Reading a nanobody interface, one variant at a time

The target is a methyltransferase domain-containing protein from Bacillales: MTTTNWQRQDVTQHYLEQVRGGIPFGVEQVKMTLQLINHFTPNPKRVMDLGCGNGFLAEILLKAYPEASALLIDHSEPMIQVAREYMSDYSNRCEIIQGDFSHSILKYVEPNSIDCIVSGFAIHHLTHEKKKALYREIHDVLVDGGIFINIEHTASATPAIEKLHDELFIDHLAFHNKRDRAAVATEYYNRPDKEDNILERVDIQVNWLREIGFQHSDCYFKWMELAVFGGVK

The starting binder is a 119-residue nanobody (VHH): ELQLVESGGGLVQAGGSLTVSCAASGDRFSLLKVGWSRQAPGKERELVAEIEMDGTINYADTVKGRFTISRDNAKNTLYLQMNSLKPEDTAMYYCAAEEILFNIPILHWGQGTQVTVSG

This is the structural model for those sequences.
Amino acid sequence: MTTTNWQRQDVTQHYLEQVRGGIPFGVEQVKMTLQLINHFTPNPKRVMDLGCGNGFLAEILLKAYPEASALLIDHSEPMIQVAREYMSDYSNRCEIIQGDFSHSILKYVEPNSIDCIVSGFAIHHLTHEKKKALYREIHDVLVDGGIFINIEHTASATPAIEKLHDELFIDHLAFHNKRDRAAVATEYYNRPDKEDNILERVDIQVNWLREIGFQHSDCYFKWMELAVFGGVK
Amino acid sequence: ELQLVESGGGLVQAGGSLTVSCAASGDRFSLLKVGWSRQAPGKERELVAEIEMDGTINYADTVKGRFTISRDNAKNTLYLQMNSLKPEDTAMYYCAAEEILFNIPILHWGQGTQVTVSG
């Protein structure tokens, strides 16, 4: 009798619940990602994580797809060191590179070579022109039938909606972490990483993917400024 | 789920010493940015000391030279050794850990341990 990835879902579910402390609906966004891969590009052999951080998303993929190998790219040397330690149990199945995907990923990976490309909260640091250029290269790197999934922070349509997003996000953080809301709001609005964000509306980015030639391009999940979007080559 | 539990607080005379501890549950403690903050009655919570993910240690100016932060990864425990204590060090001391998951910082706090410096 063979144990399947689905029989291990309760362990994965527990691990994923930790994400709720930082991201409203974070568990649902990751589950959506796995559902999309299972439907369009089942049993991927080679996956890529753009802006991998500590390797969290890549680890989830390697747990879900035991036959897969992963390529992890992040520009931050301290983060790369964290990722190597975090992913140490997967060292025979992953390659972790310090790389700057704001200029090109083609020097790290060949065209038509990756089954699944994911990114989590990383691409929004790029200028809009660099986002579009990266999406074109992602299309080139994917195999036919390969999938790109971006779990991301996107722009609100108006400042009034942006304000509501921020207030609801603060409410979530305060409630989930059992903290004083005013203190959480101060931390939230003073985060230095907020000034590095170059957000664009998800509908505009989905249109860029369609123009590039991705099929089935859509916003698959949205809560305020949080979205899962992508497409299939 | 990461949980943080402080201990070791108490009453101490001015000029004395005290060590507070923070036990962390969960794995990957060594990957976390960790630190101590304190909150005196009627005041805002303030950073006391922290250890960055790369091992860099930072202290608030008010405690430099008197306090030492350290981490024991084998025991999943964070320490704050407090020497030359002053009445103004009286506060609730909170352990904090910042975990980066999915490129998102997730901040965890303990419930705190009271340190009271008399005299």

Numbering runs sequentially along each chain, without an antibody scheme. All structures, and every gain, loss or tie in binding, are computed rather than measured.

The site centers on a hydrophobic pocket lined by target I23, V30, F56, L57, F121 and I151, beside glycine-rich loops that offer backbone hydrogen bonds. The binder's CDR3 places F102 in this pocket, while its CDR1 meets target E59, V82, E85 and Y86. Each variant is made from the best design so far, called the parent, and compared with it. All replacements are in the binder.

I100 in CDR3 rests against target M79 and hydrogen-bonds through its backbone to target N54. How is predicted binding affected by I100V?

Result: Hardly at all, and the parent stays. Valine keeps the backbone bond but loses the M79 contact, which suggests that this contact contributes little.

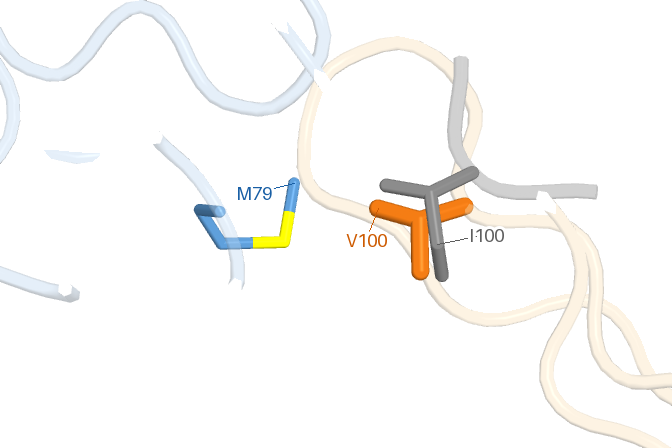
I100V beside target M79, with the old side chain gray, the new one orange and target residues blue. In every panel, a dashed line is a polar contact in that particular model; a bond that most other predictions lack is treated as absent in the text.

E99 in CDR3 only grazes target Q18. Were the binder to carry E99Q, how would it fare?

Result: Likely better, and this becomes the parent. Q99 hydrogen-bonds to target Q18, while binder F102 loses contact with target I151. The benefit may come from the new bond, from removing a charge at the interface, or both.

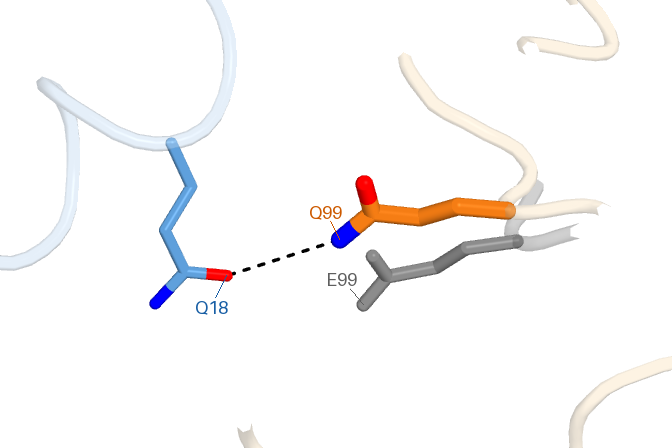
E99Q beside target Q18.

L101 in CDR3 lies against target Q18, V19 and F56. If only predicted improvements are worth keeping, does L101R qualify?

Result: It doesn't; predicted binding falls sharply. The variant cannot be placed reliably, so its contacts are unknown. A long, charged side chain probably suits this largely nonpolar patch poorly.

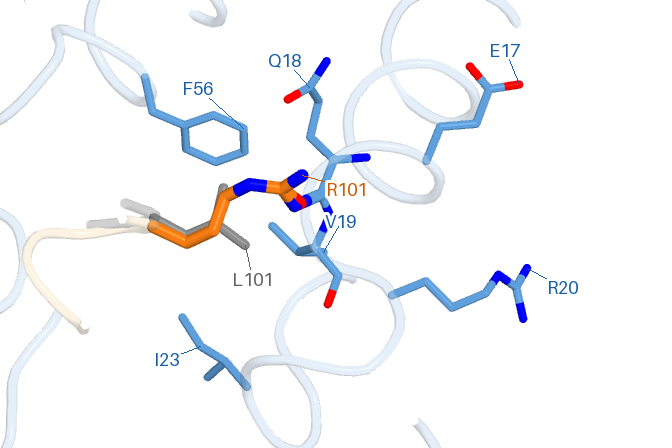
L101R with target Q18, V19, R20 and F56.

Back at I100, the parent has its backbone bond to target N54 and its contact with target M79. Is I100L likely to harm binding?

Result: No, it is likely neutral, and the parent stays. Leucine keeps both interactions and adds packing against target N54, though binder Q99 loses its hydrogen bond. Position 100 seems to work mainly through its backbone.

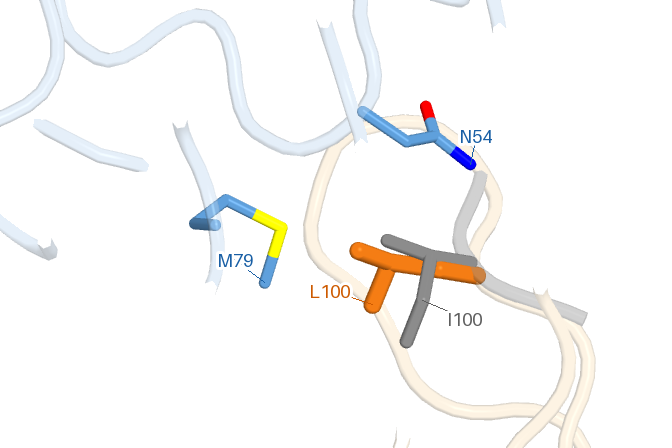
I100L with target N54 and M79.

L101 touches target Q18, V19 and F56, and F102 sits among target V19, I23, V30, F56, L57 and F121. How does L101Y/F102A affect predicted binding?

Result: Negatively. Tyrosine retains target V19 and F56, alanine reaches only target L57 and G120, and binder Q99 loses its hydrogen bond. An underfilled pocket is a plausible cause, but the two replacements cannot be judged separately.

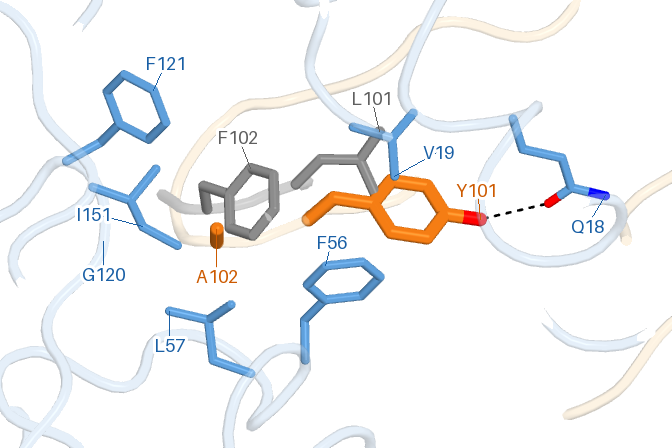
L101Y/F102A with target V19, F56, L57 and G120.

R28 in CDR1 forms a salt bridge with target E59, leans on target Y86 and hydrogen-bonds to its backbone. How would a binder carrying R28D fare?

Result: Likely worse than the parent. No dependable model of the complex emerges, but aspartate would presumably face target E59 with a like charge and be too short to replace arginine's other contacts.

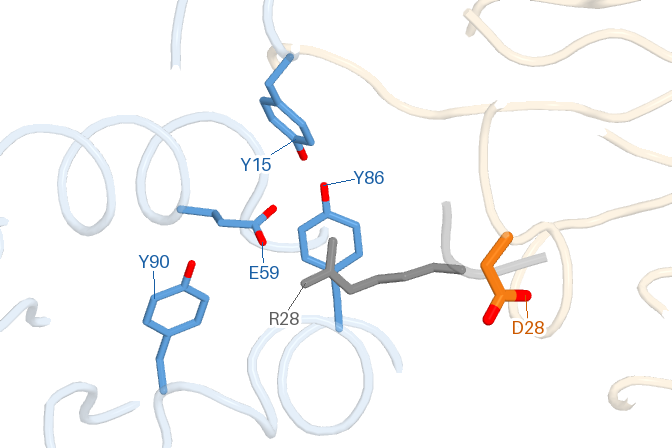
R28D laid onto the parent's pose, with target E59 and Y86.

N103 in CDR3 hydrogen-bonds to the backbone of target G51, G53 and G120 and touches target F121. Does N103E qualify as an improvement?

Result: It doesn't; expected binding goes down. The variant's placement is uncertain. Asparagine's amide can donate hydrogen bonds to backbone carbonyls and glutamate's carboxylate cannot, which may explain the loss.

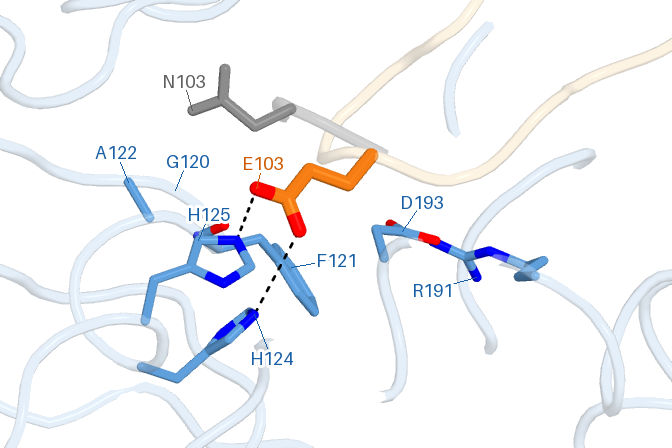
N103E with target G120, F121, A122 and R191.

L101M offers a different nonpolar side chain to target Q18, V19 and F56, which leucine now touches. Is it likely to be harmful?

Result: Yes, it is predicted to weaken binding. Methionine touches the same residues, so the contacts do not explain the loss. Leucine's branched, less flexible shape may simply fit better.

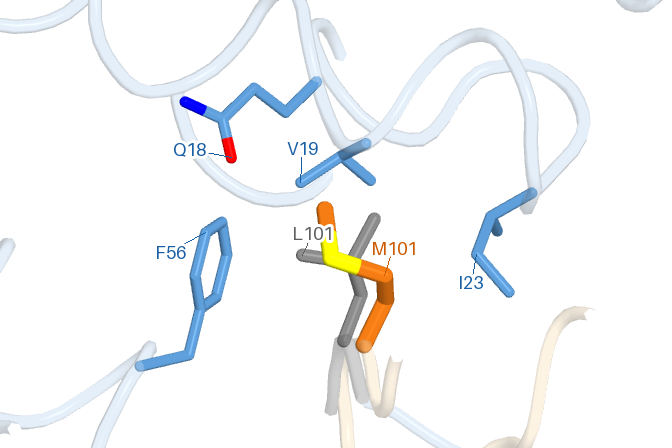
L101M with target Q18, V19 and F56.

N103K puts a positive charge where asparagine bonds to the backbone of target G51, G53 and G120. How does predicted binding respond?

Result: It weakens. Lysine forms a salt bridge with target D74 and lies along target G51, G53 and A122, but the backbone bonds disappear. The new ion pair apparently does not make up for them.

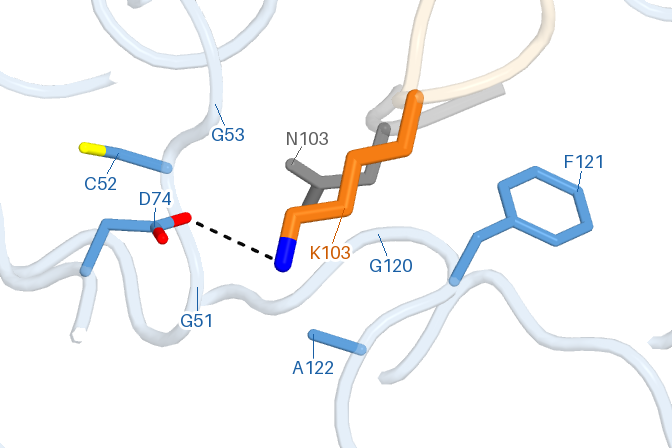
N103K with target G51, G53, D74 and A122.

F102 fills the pocket, touching target V19, I23, V30, F56, L57 and F121. Were the binder to carry F102Q, how would it compare?

Result: Likely on par with the parent, which stays. Glutamine hydrogen-bonds to target D49 and the backbone of target F56 and L57, and its own backbone bonds to target N54. Elsewhere, binder S30 gains a bond to target E85, while the binder's R28 salt bridge and Q99 hydrogen bond are lost. New polar interactions may offset lost packing in a somewhat shifted interface.

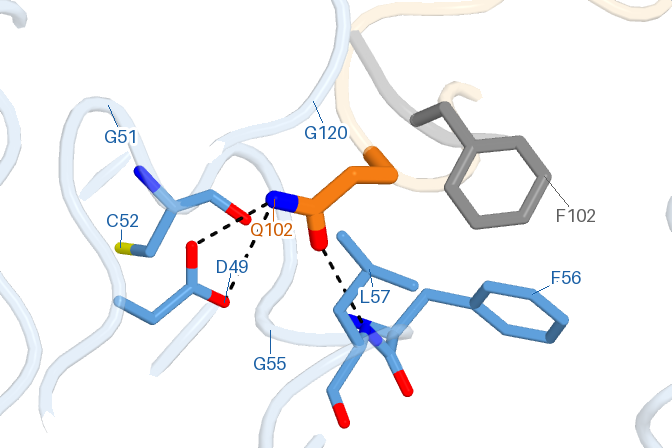
F102Q with target D49, C52, F56 and L57.

I106 in CDR3 touches only target G22. If a variant must improve predicted binding to be kept, does I106Y make the cut?

Result: It does; predicted binding rises, and this becomes the parent. Tyrosine covers target G21 and G22 and hydrogen-bonds to target N177, although binder N103 loses its bond to target G53. Glycines leave backbone exposed, which a larger side chain may cover more fully.

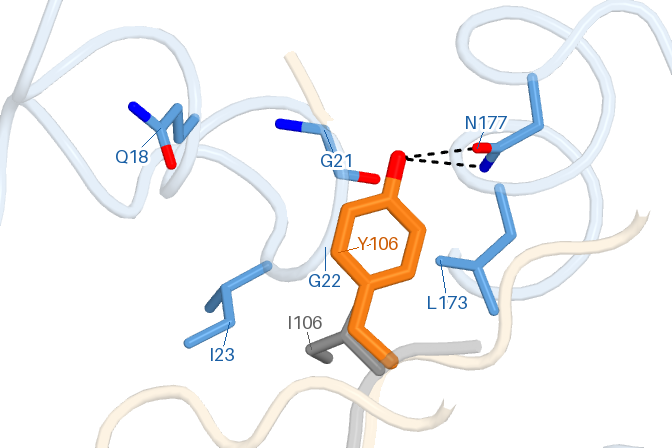
I106Y with target G21, G22 and N177.

Y106 now spans target G21, G22 and N177. Is Y106V likely to hurt binding?

Result: Yes, it likely does. Valine contacts only target G22, as isoleucine did. These side chains, branched close to the backbone, seem to lack the reach this surface needs.

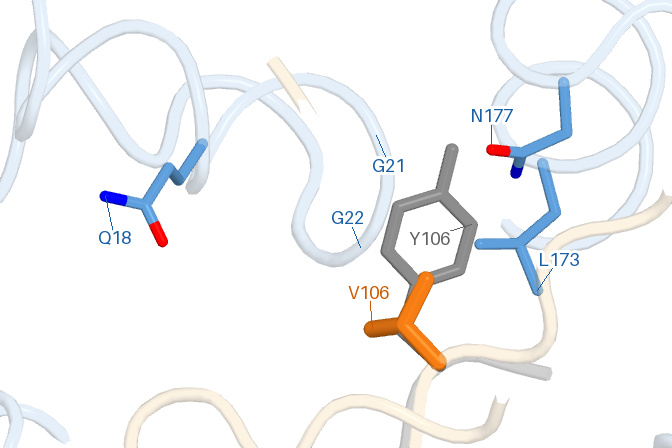
Y106V with target G21, G22 and N177.

F102 occupies the hydrophobic pocket, and Y106 still meets target G21, G22 and N177. How is predicted binding affected by F102M/Y106L?

Result: Positively, and both replacements are carried forward. Methionine keeps most pocket contacts, giving up target V19 and G120 and gaining I151. Leucine covers target G21 and G22 without the N177 bond. Binder L31 and L101 also gain contacts with target V82 and Q18, respectively. A flexible pocket residue may let the loop settle better, but neither replacement can be credited alone.

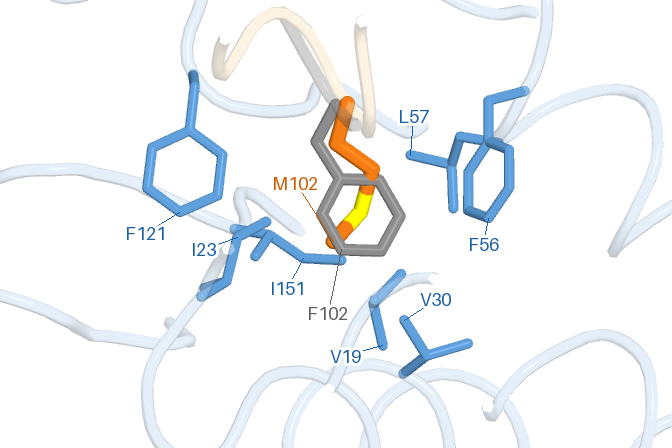
F102M with target I23, V30, F56, L57, F121 and I151.

In this parent, N103 bonds to the backbone of target G51 and G120 and touches target F121. How would the binder fare with N103W?

Result: Likely far worse. Tryptophan loses those bonds and enters the pocket used by binder M102, contacting target I23, F56, L57, G120, F121 and I151. Hydrogen bonds from binder R28, Q99 and I100 also vanish, suggesting that the bulky ring displaces the loop.

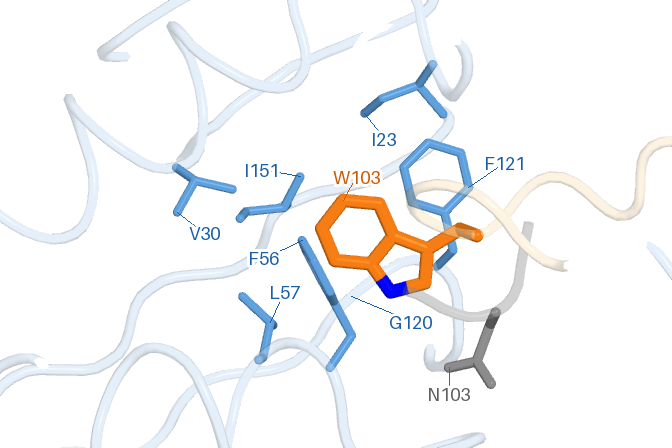
N103W with target I23, F56, L57, F121 and I151.

Q99 hydrogen-bonds to target Q18, and L106 covers target G21 and G22. Does Q99Y/L106N count as an improvement?

Result: It doesn't; computed binding drops steeply. Both new side chains merely brush their former partners, binder L107 loses contact with target E187, and binder R28 loses its bond to the backbone of target Y86. Either replacement, or both, could be responsible.

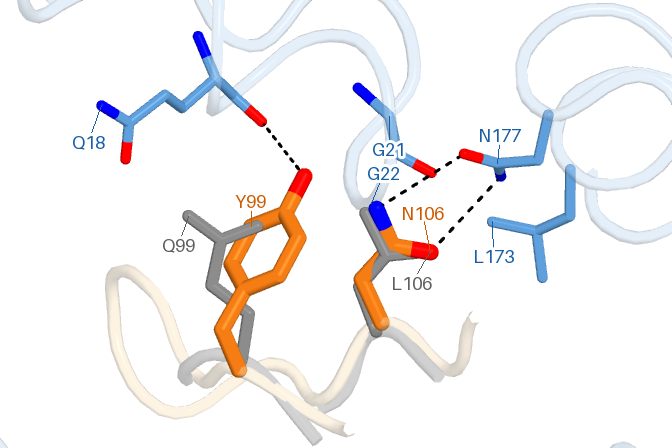
Q99Y/L106N with target Q18, G21 and G22.

I100 now contributes only its backbone bond to target N54. Is I100Q likely to be harmful?

Result: No, it is likely neutral, and the parent stays. Glutamine keeps that bond, as valine and leucine did, which again suggests that the side chain matters little.

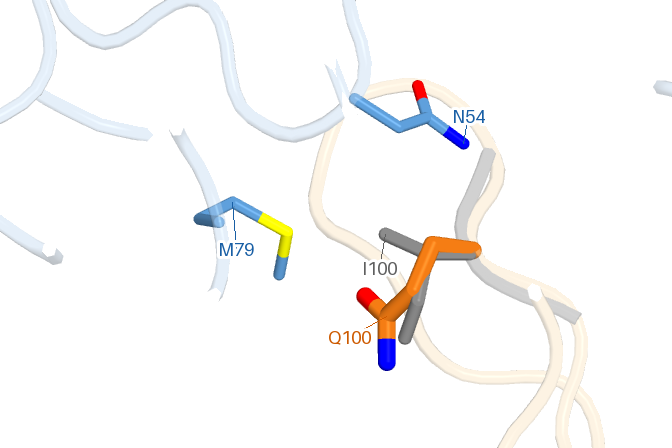
I100Q with target N54 and M79.

I104 in CDR3 nestles against target I23 and F121. What does I104L do to predicted binding?

Result: Very little, so I104 is kept. Leucine makes the same contacts and seems an equivalent filler. Binder Q99 again loses its hydrogen bond at no clear cost, so that bond alone may not explain the benefit of E99Q.

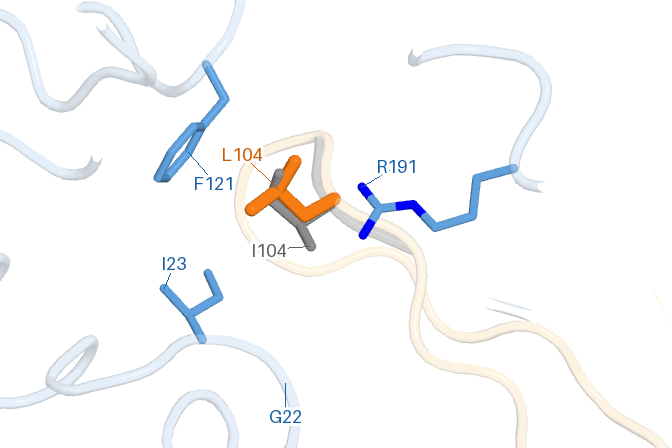
I104L with target I23 and F121.

The best design overall carries E99Q/F102M/I106L relative to the start. It is predicted to bind far better than the start, with a confidently modelled interface.

Its sequence is: ELQLVESGGGLVQAGGSLTVSCAASGDRFSLLKVGWSRQAPGKERELVAEIEMDGTINYADTVKGRFTISRDNAKNTLYLQMNSLKPEDTAMYYCAAEQILMNIPLLHWGQGTQVTVSG

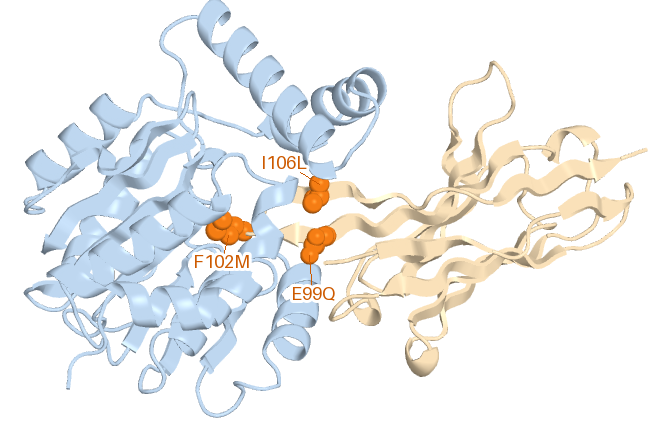
The whole final complex, with the target pale blue, the binder pale orange and the side chains that differ from the start as orange spheres.

The predictions favor a binder whose CDR3 fills the hydrophobic pocket and hydrogen-bonds to the backbone around it. At binder position 101 they prefer leucine against target V19 and F56. At 102, methionine serves in the best design, while phenylalanine and a hydrogen-bonding glutamine perform about equally. At 103 they favor asparagine, a small neutral donor to target G51 and G120.

Around this core, the predictions favor glutamine over glutamate at binder position 99, a side chain at 106 that covers target G21 and G22 (tyrosine, or leucine alongside M102), and arginine at 28 facing target E59. Position 100 is tolerant, and 104 accepts isoleucine or leucine. They argue against arginine or methionine at 101, charge or bulk at 103, aspartate at 28, valine at 106, and the pairs L101Y/F102A and Q99Y/L106N.